# Redesigning a minibinder against a DUF892 family protein

The target is a DUF892 family protein from a Bacteroidales bacterium.

Target sequence: MTTITTLADLFNSEFKNLYALEKECTEIFEAVQSVIEDADIKLIAVELTKDASTQLELLQEALRSKEINPGNTTDSVAQEMIENLKEISSQKIPQEVKDEGILGSFNRLNYYRMACYENAYELAKKLEYDDLINLLYYDLEA

Starting minibinder: SLSPRLKFMLGKIEGMQVLYDKAKRDFKDAIDSGASDKVIDRLEKGVEGRKAALDRMKARFDVIKAEQEAEEAAAS

In silico complex, binder last:
């Protein structure tokens, strides 16, 4: 773990975190699609998967262009949210309750993702990383 | 009442609305304080990006809402 002493160090850490976040979100949003029975909530999962995988590809290319190695970066906060989602998805409980719990997890992860993007965006502005700003708007096109 | 899908979309729209409103405030504050042309230009692009995203999200919300209303009418 490198010591963060500059705004650029902090940005690199936050940017790698976005990559880890979208990678794990892509995996879980796809995995839970088969568990969901409510048609509306299933469509949310499909759209979230598509959005996350698209963003992951963009982040991967941007990391390469900035010569930032994401390594084994993880987002421990997101991992706890994802573990909660996995637990709810596997419980033997009424389907309506399960689908609603999954939707709640989507809401929490989505707001967390937005906060992570806003933090990176603010740092990119301070650092004058104009080539990355468009990537960091948290594009919510579903 | 709104479907779960529309409620989820509304939450995303509300989040982007907050970011757009902030971008507009930052842009106005920079103009009022005499910030450099480079800073003002960057902030204006941020406003434009947030607005474009918000418009796309609202348009998609309206399309889906109309589709669901048509489905409900056909079923009744």
């Amino acid at each position: 773990m490198t010591t963060i002493t500059t705004l650029a160090d902090l940005f690199n850490s936050e940017f790698k975190n976005l990559y880890a976040l979208e990678k794990e979100c892509t995996e879980i949003f796809e995995a839970v699609q088969s568990v969901i029975e409510d048609a509306d909530i299933k469509l949310i999962a499909v759209e979230l998967t598509k959005d996350a995988s698209t963003q992951l590809e963009l982040l991967q290319e941007a990391l390469r262009s900035k010569e930032i190695n994401p390594g084994n970066t993880t987002d421990s906060v997101a991992q706890e949210m994802i573990e909660n989602l996995k637990e709810i998805s596997s419980q033997k409980i009424p389907q309506e309750v399960k689908d609603e719990g999954i939707l709640g997890s989507f809401n929490r992860l989505n707001y967390y993702r937005m906060a992570c993007y806003e933090n990176a965006y603010e740092l990119a502005k301070k650092l004058e990383y104009d080539d990355l700003i468009n990537l960091l708007y948290y594009d919510l096109e579903a | 009442s709104l479907s779960p899908r529309l409620k989820f979309m509304l939450g995303k729209i509300e989040g982007m609305q907050v970011l757009y409103d902030k971008a507009k405030r930052d842009f106005k504050d920079a103009i009022d304080s005499g910030a450099s042309d480079k800073v003002i230009d960057r902030l204006e692009k941020g406003v434009e990006g947030r607005k474009a995203a918000l418009d796309r999200m609202k348009a998609r919300f309206d399309v889906i809402k109309a589709e669901q209303e048509a489905e409900e009418a056909a079923a009744s």

Every structure and binding outcome here was computed, and none was measured.

## Trial 1: P4K

P4K brought a gain in predicted affinity and became the baseline. Proline, in the binder's first helix, had rested against target D40. Lysine formed salt bridges with target D38 and E100, made a backbone hydrogen bond to D40 and packed against I41. A long, positive side chain probably suited this acidic patch, outweighing the loss of binder S3's hydrogen bond to D40.

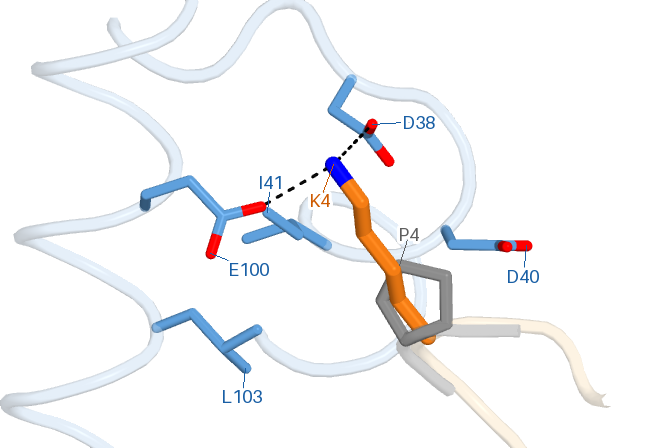
P4K, with the old side chain in gray, the new one in orange and target D38, D40, I41, E100 and L103 in blue. These views use one predicted model apiece and draw its polar contacts as dashes; the text counts only contacts that most of the models share.

## Trial 2: K4H, L19D, D26Q and R56F

Binding-wise, this variant was predicted to be severely impaired, and was dropped. The complex could not be modelled with confidence, leaving no new contacts to read. The changes removed the salt bridge partners of target D38, E100, K125 and D139, and put an acid where binder L19 had touched target E118. Any of these could have contributed.

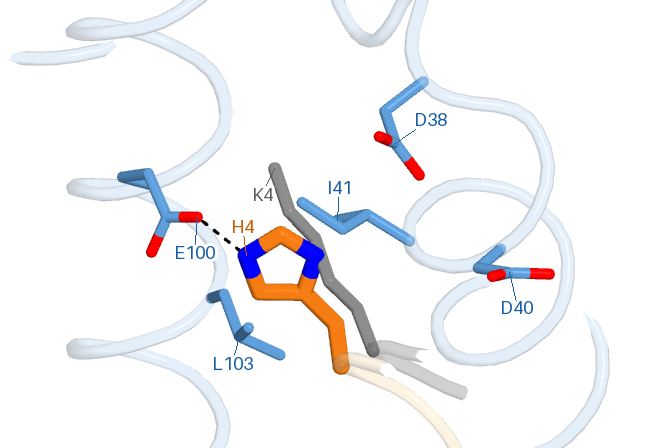
K4H near target D38, D40, I41 and E100.

## Trial 3: R50K

For the R50K variant, predicted affinity improved, and the change was kept. Lysine, in the second helix, preserved arginine's salt bridge to target E118 and its packing against Y137, while adding contact with Y121. The slimmer side chain may have fitted better between the tyrosines.

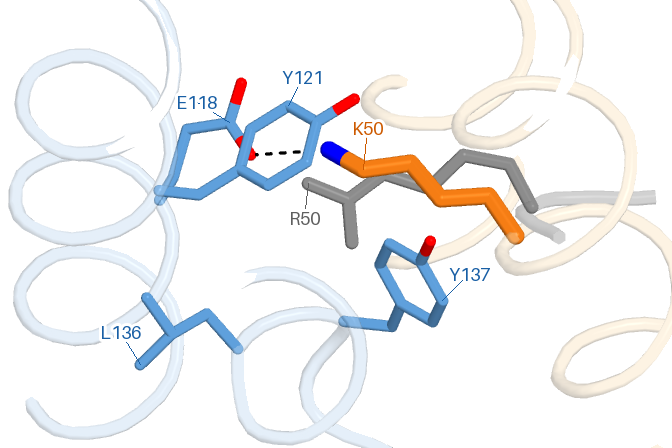
R50K among target E118, Y121, L136 and Y137.

## Trial 4: K12R, L43D, E44K and V63E

Introducing these changes improved predicted binding, and all were carried forward. Binder D43 turned a packing contact with target K125 into a salt bridge. Binder R12 kept lysine's bridge to target D51, though it sat near the like-charged R113, and positions 44 and 63 made no lasting contact. Binder R42 gained a hydrogen bond to the K125 backbone but let go of E128 and D130. The new charge pair was a plausible contributor, but was not tested alone.

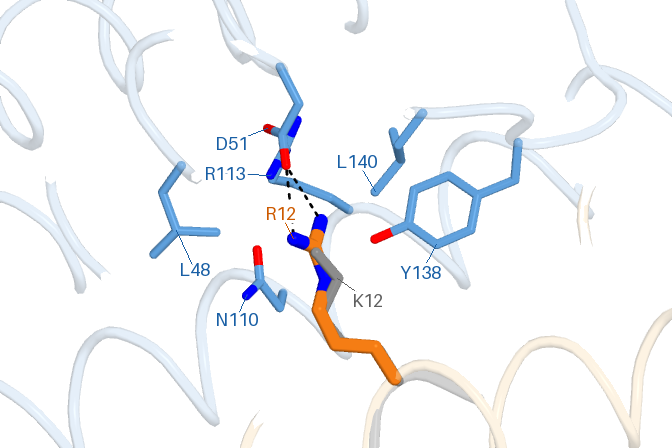
K12R near target D51, N110 and R113.

## Trial 5: I64V

I64V left predicted affinity about level, so the baseline stood. Neither side chain at this second-helix position held on to the target, which may be why trimming it mattered little.

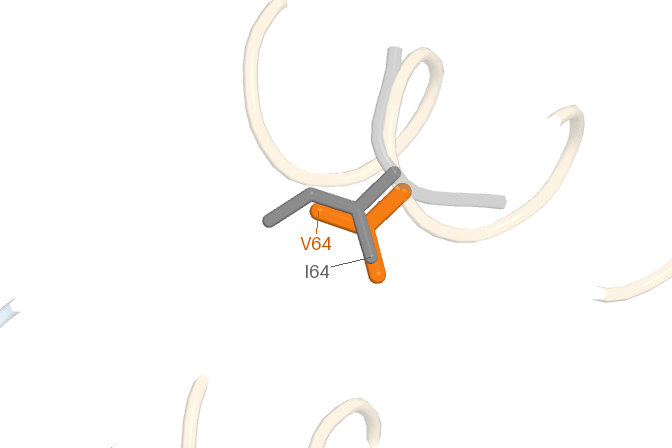
I64V, with no target residue close enough to be drawn.

## Trial 6: K4N and K50L

Binding-wise, this pair was predicted to be heavily impaired, and was discarded. Asparagine gave up K4's contacts with target D38, D40, I41 and E100, touching only L103. Leucine kept target Y137 but lost E118 and Y121, and binder K22 also lost its bridge to E118. Removing positive charge from both acidic sites likely hurt, though the blame could not be divided.

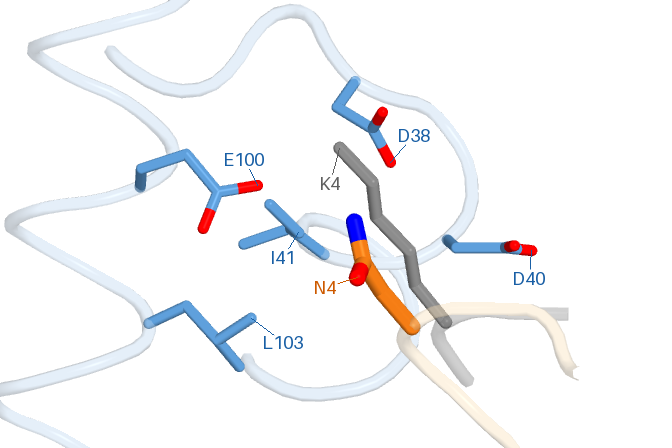
K4N near target D38, D40, E100 and L103.

## Trial 7: R12K and R60G

For this variant, predicted affinity declined, and the baseline stayed. Binder K12 still paired with target D51 and now touched N110. Glycine erased R60's salt bridge to target E47 and its contact with E141, and binder R5 lost E47 too. The abandoned acid and glycine's tendency to loosen helices made R60G the likelier cause, though it was not isolated.

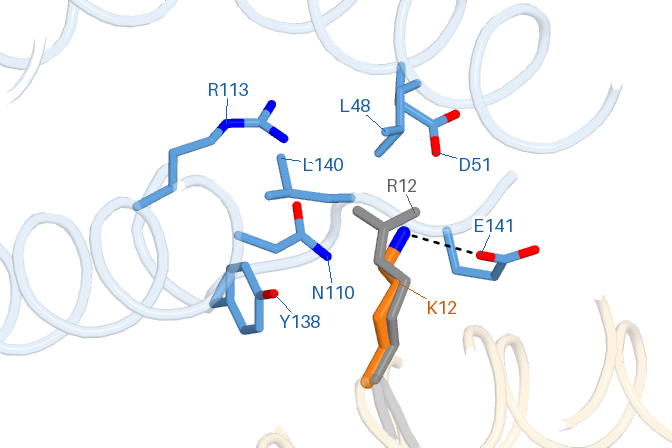
R12K near target D51, N110 and R113.

## Trial 8: V39E and Q68E

Introducing V39E and Q68E raised predicted affinity, giving a new baseline. Position 39 had no stable target contact before or after, and position 68 went from grazing target D40 to placing a like charge near it. Elsewhere, binder R42 regained target E128 and D130 and binder R56 reached A142, while K38's bridge to E128 and R42's hydrogen bond to K125 disappeared. The changed residues' own contacts did not explain the gain.

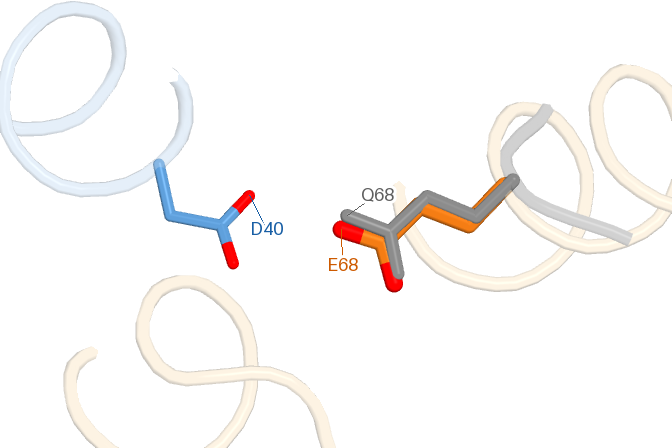
Q68E beside target D40.

## Trial 9: K50W

K50W produced a loss in predicted affinity and was not kept. Tryptophan packed against target Y121, L136 and Y137 but could not replace the salt bridge to E118, which binder K22 also lost. Charge seemed to matter more here than extra hydrophobic surface.

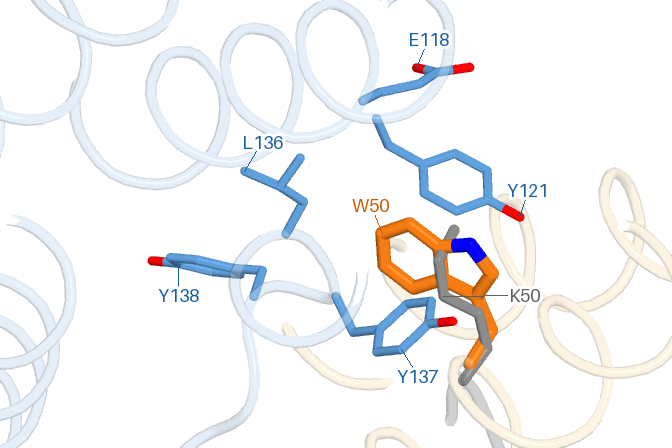
K50W among target E118, Y121, L136 and Y137.

## Trial 10: F8Y, G46A, R56A and M57K

Binding-wise, the model rated this variant as impaired, so it was set aside. Binder Y8 gained a hydrogen bond to target N110 but lost L48, and binder A46 settled against Y121. Alanine gave up R56's hold on target D139 and A142. Binder K57 traded packing on target Y138 for salt bridges to D51, D139 and E141. The new polar contacts apparently did not offset the losses.

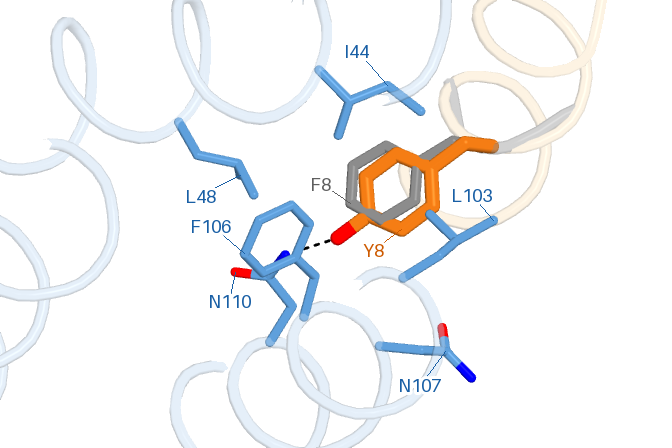
F8Y among target I44, L48, L103, F106, N107 and N110.

## Trial 11: K22R and K45E

For this pair, predicted affinity fell, and neither change was retained. Binder K22 had bridged target E118 and E122, whereas arginine reached only E118. Position 45 went from brushing target Y137 to making a backbone hydrogen bond with it. Losing E122 may have mattered, as may adding negative charge against an acidic target.

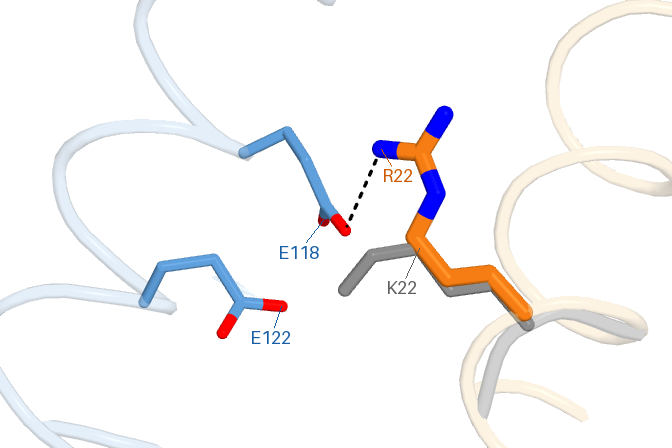
K22R beside target E118 and E122.

## Trial 12: E68M

Introducing E68M gave no real shift in predicted binding, so E68 stayed. Methionine removed the like charge near target D40 and only skimmed that residue, while binder M57 picked up L140. Any repulsion at this position seemed to cost little.

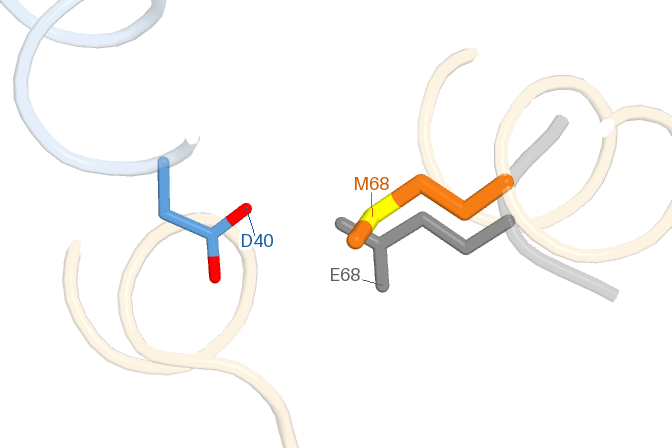
E68M beside target D40.

## Trial 13: R56L

R56L meant a loss in predicted affinity and was dropped. Arginine had lain along target D139, E141 and A142, forming a salt bridge with D139. Leucine only grazed L140 and A142, and binder A53, M57 and R60 also lost contacts with this tail. Although binder R12 picked up D139, the target's acidic end appeared to need arginine at 56.

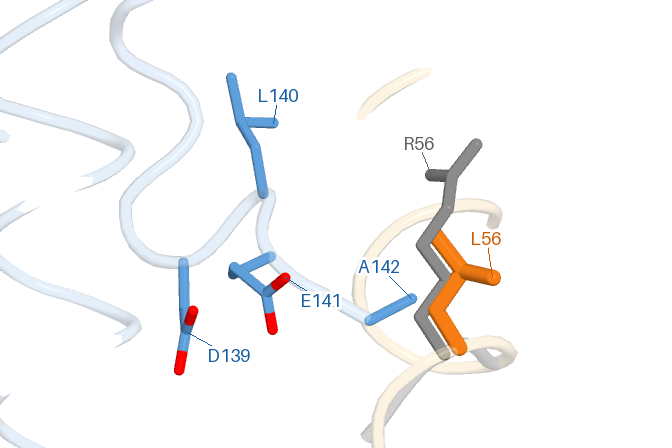
R56L near target D139, L140, E141 and A142.

## Trial 14: V18F, L19F, R56K and R60K

Binding-wise, this set was computed to be impaired, and the baseline held. Position 18 stayed clear of the target, while binder F19 kept target E118 but lost M114 and Y138. The lysines failed to maintain the arginines' salt bridges to target D139 and E47. Charge alone did not preserve those contacts, perhaps because lysine has less reach, but L19F could also explain the decline.

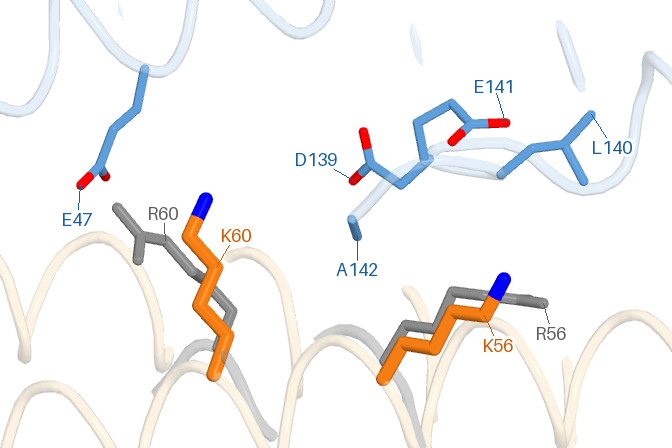
R56K and R60K near target E47, D139, E141 and A142.

## Trial 15: K45Q

For the K45Q variant, predicted affinity held steady, and K45 remained. Both side chains made only glancing contact with target Y137, suggesting that the charge was dispensable.

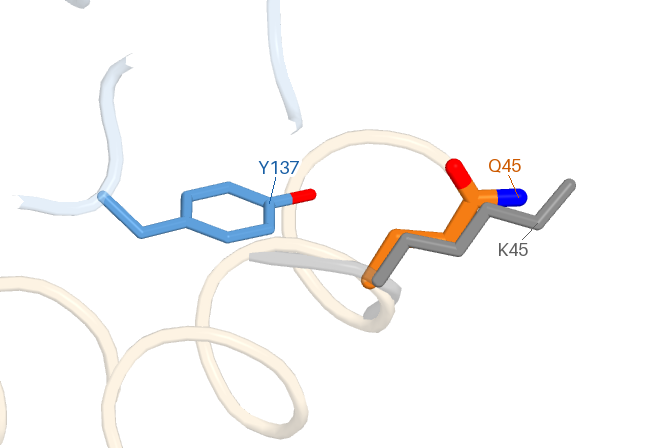
K45Q beside target Y137.

## Trial 16: F8M

Introducing F8M caused a steep decline in predicted binding, so F8 stayed. Methionine still touched target I44, L103, F106 and N107 but lost L48, and binder R56 and M57 lost A142 and Y138. The rigid ring probably filled this largely hydrophobic pocket in a way a flexible chain could not.

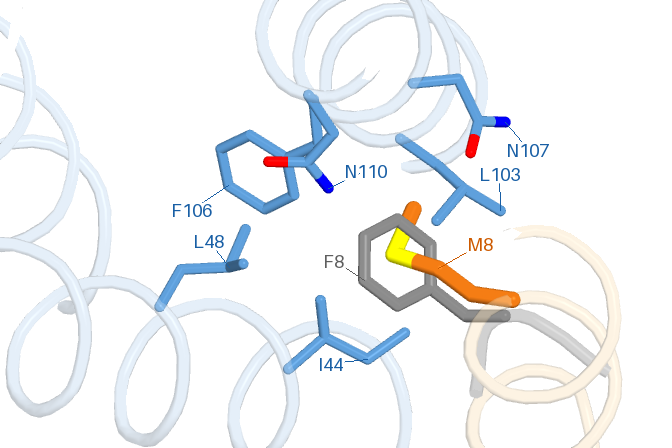
F8M among target I44, L48, L103, F106 and N107.

## Trial 17: K45I

K45I lowered predicted affinity and was not adopted. Like lysine, isoleucine only brushed target Y137, but binder R56 lost E141 and A142, and M57 lost Y138. Since glutamine had been tolerated, the branched side chain may have disturbed the helix, though the local contacts offered no explanation.

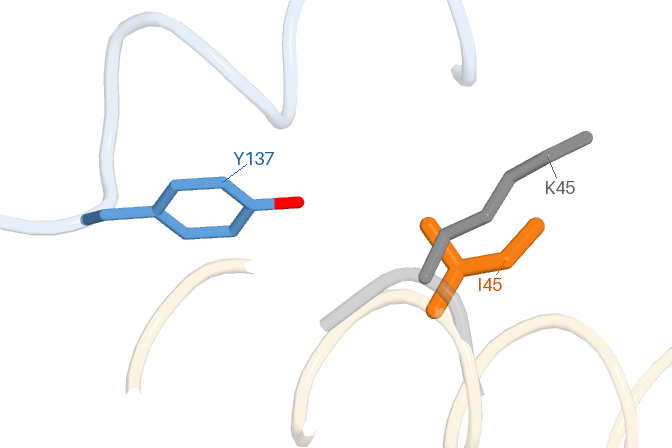
K45I beside target Y137.

## The final design

The best design came from trial 8 and carried P4K, K12R, V39E, L43D, E44K, R50K, V63E and Q68E. It had a confidently modelled interface and was predicted to bind far better than the start.

Final sequence: SLSKRLKFMLGRIEGMQVLYDKAKRDFKDAIDSGASDKEIDRDKKGVEGKKAALDRMKARFDEIKAEEEAEEAAAS

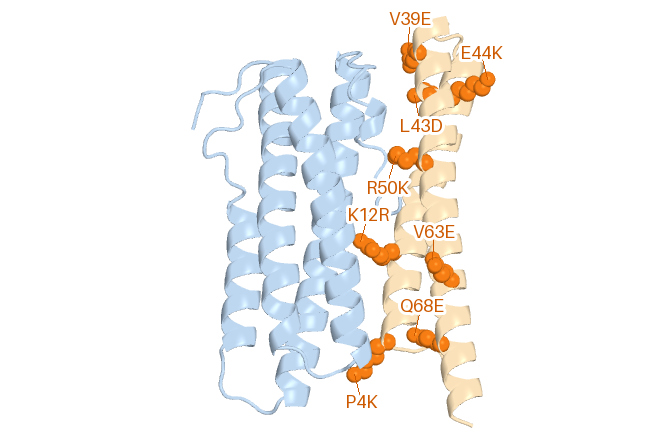
The final complex, with the target in pale blue, the binder in pale orange and changed side chains as orange spheres.

## What this target wants

The predictions favor a hydrophobic anchor with well-placed positive charges around it. The anchor is phenylalanine at binder position 8, against target I44, L48, L103 and F106. Single changes also support lysine at 4 for target D38 and E100, lysine at 50 for E118 and the nearby tyrosines, and arginine at 56 for the tail around D139.

With less direct evidence, they favor binder L19 against target M114 and Y138, K22 between E118 and E122, R60 at E47, and D43 opposite K125.

The predictions argue against methionine at binder position 8, isoleucine at 45 and trading salt bridges for hydrophobic side chains at 50 or 56. Even swaps between lysine and arginine can alter the modelled contacts, so the shape of each charged side chain deserves as much attention as its sign.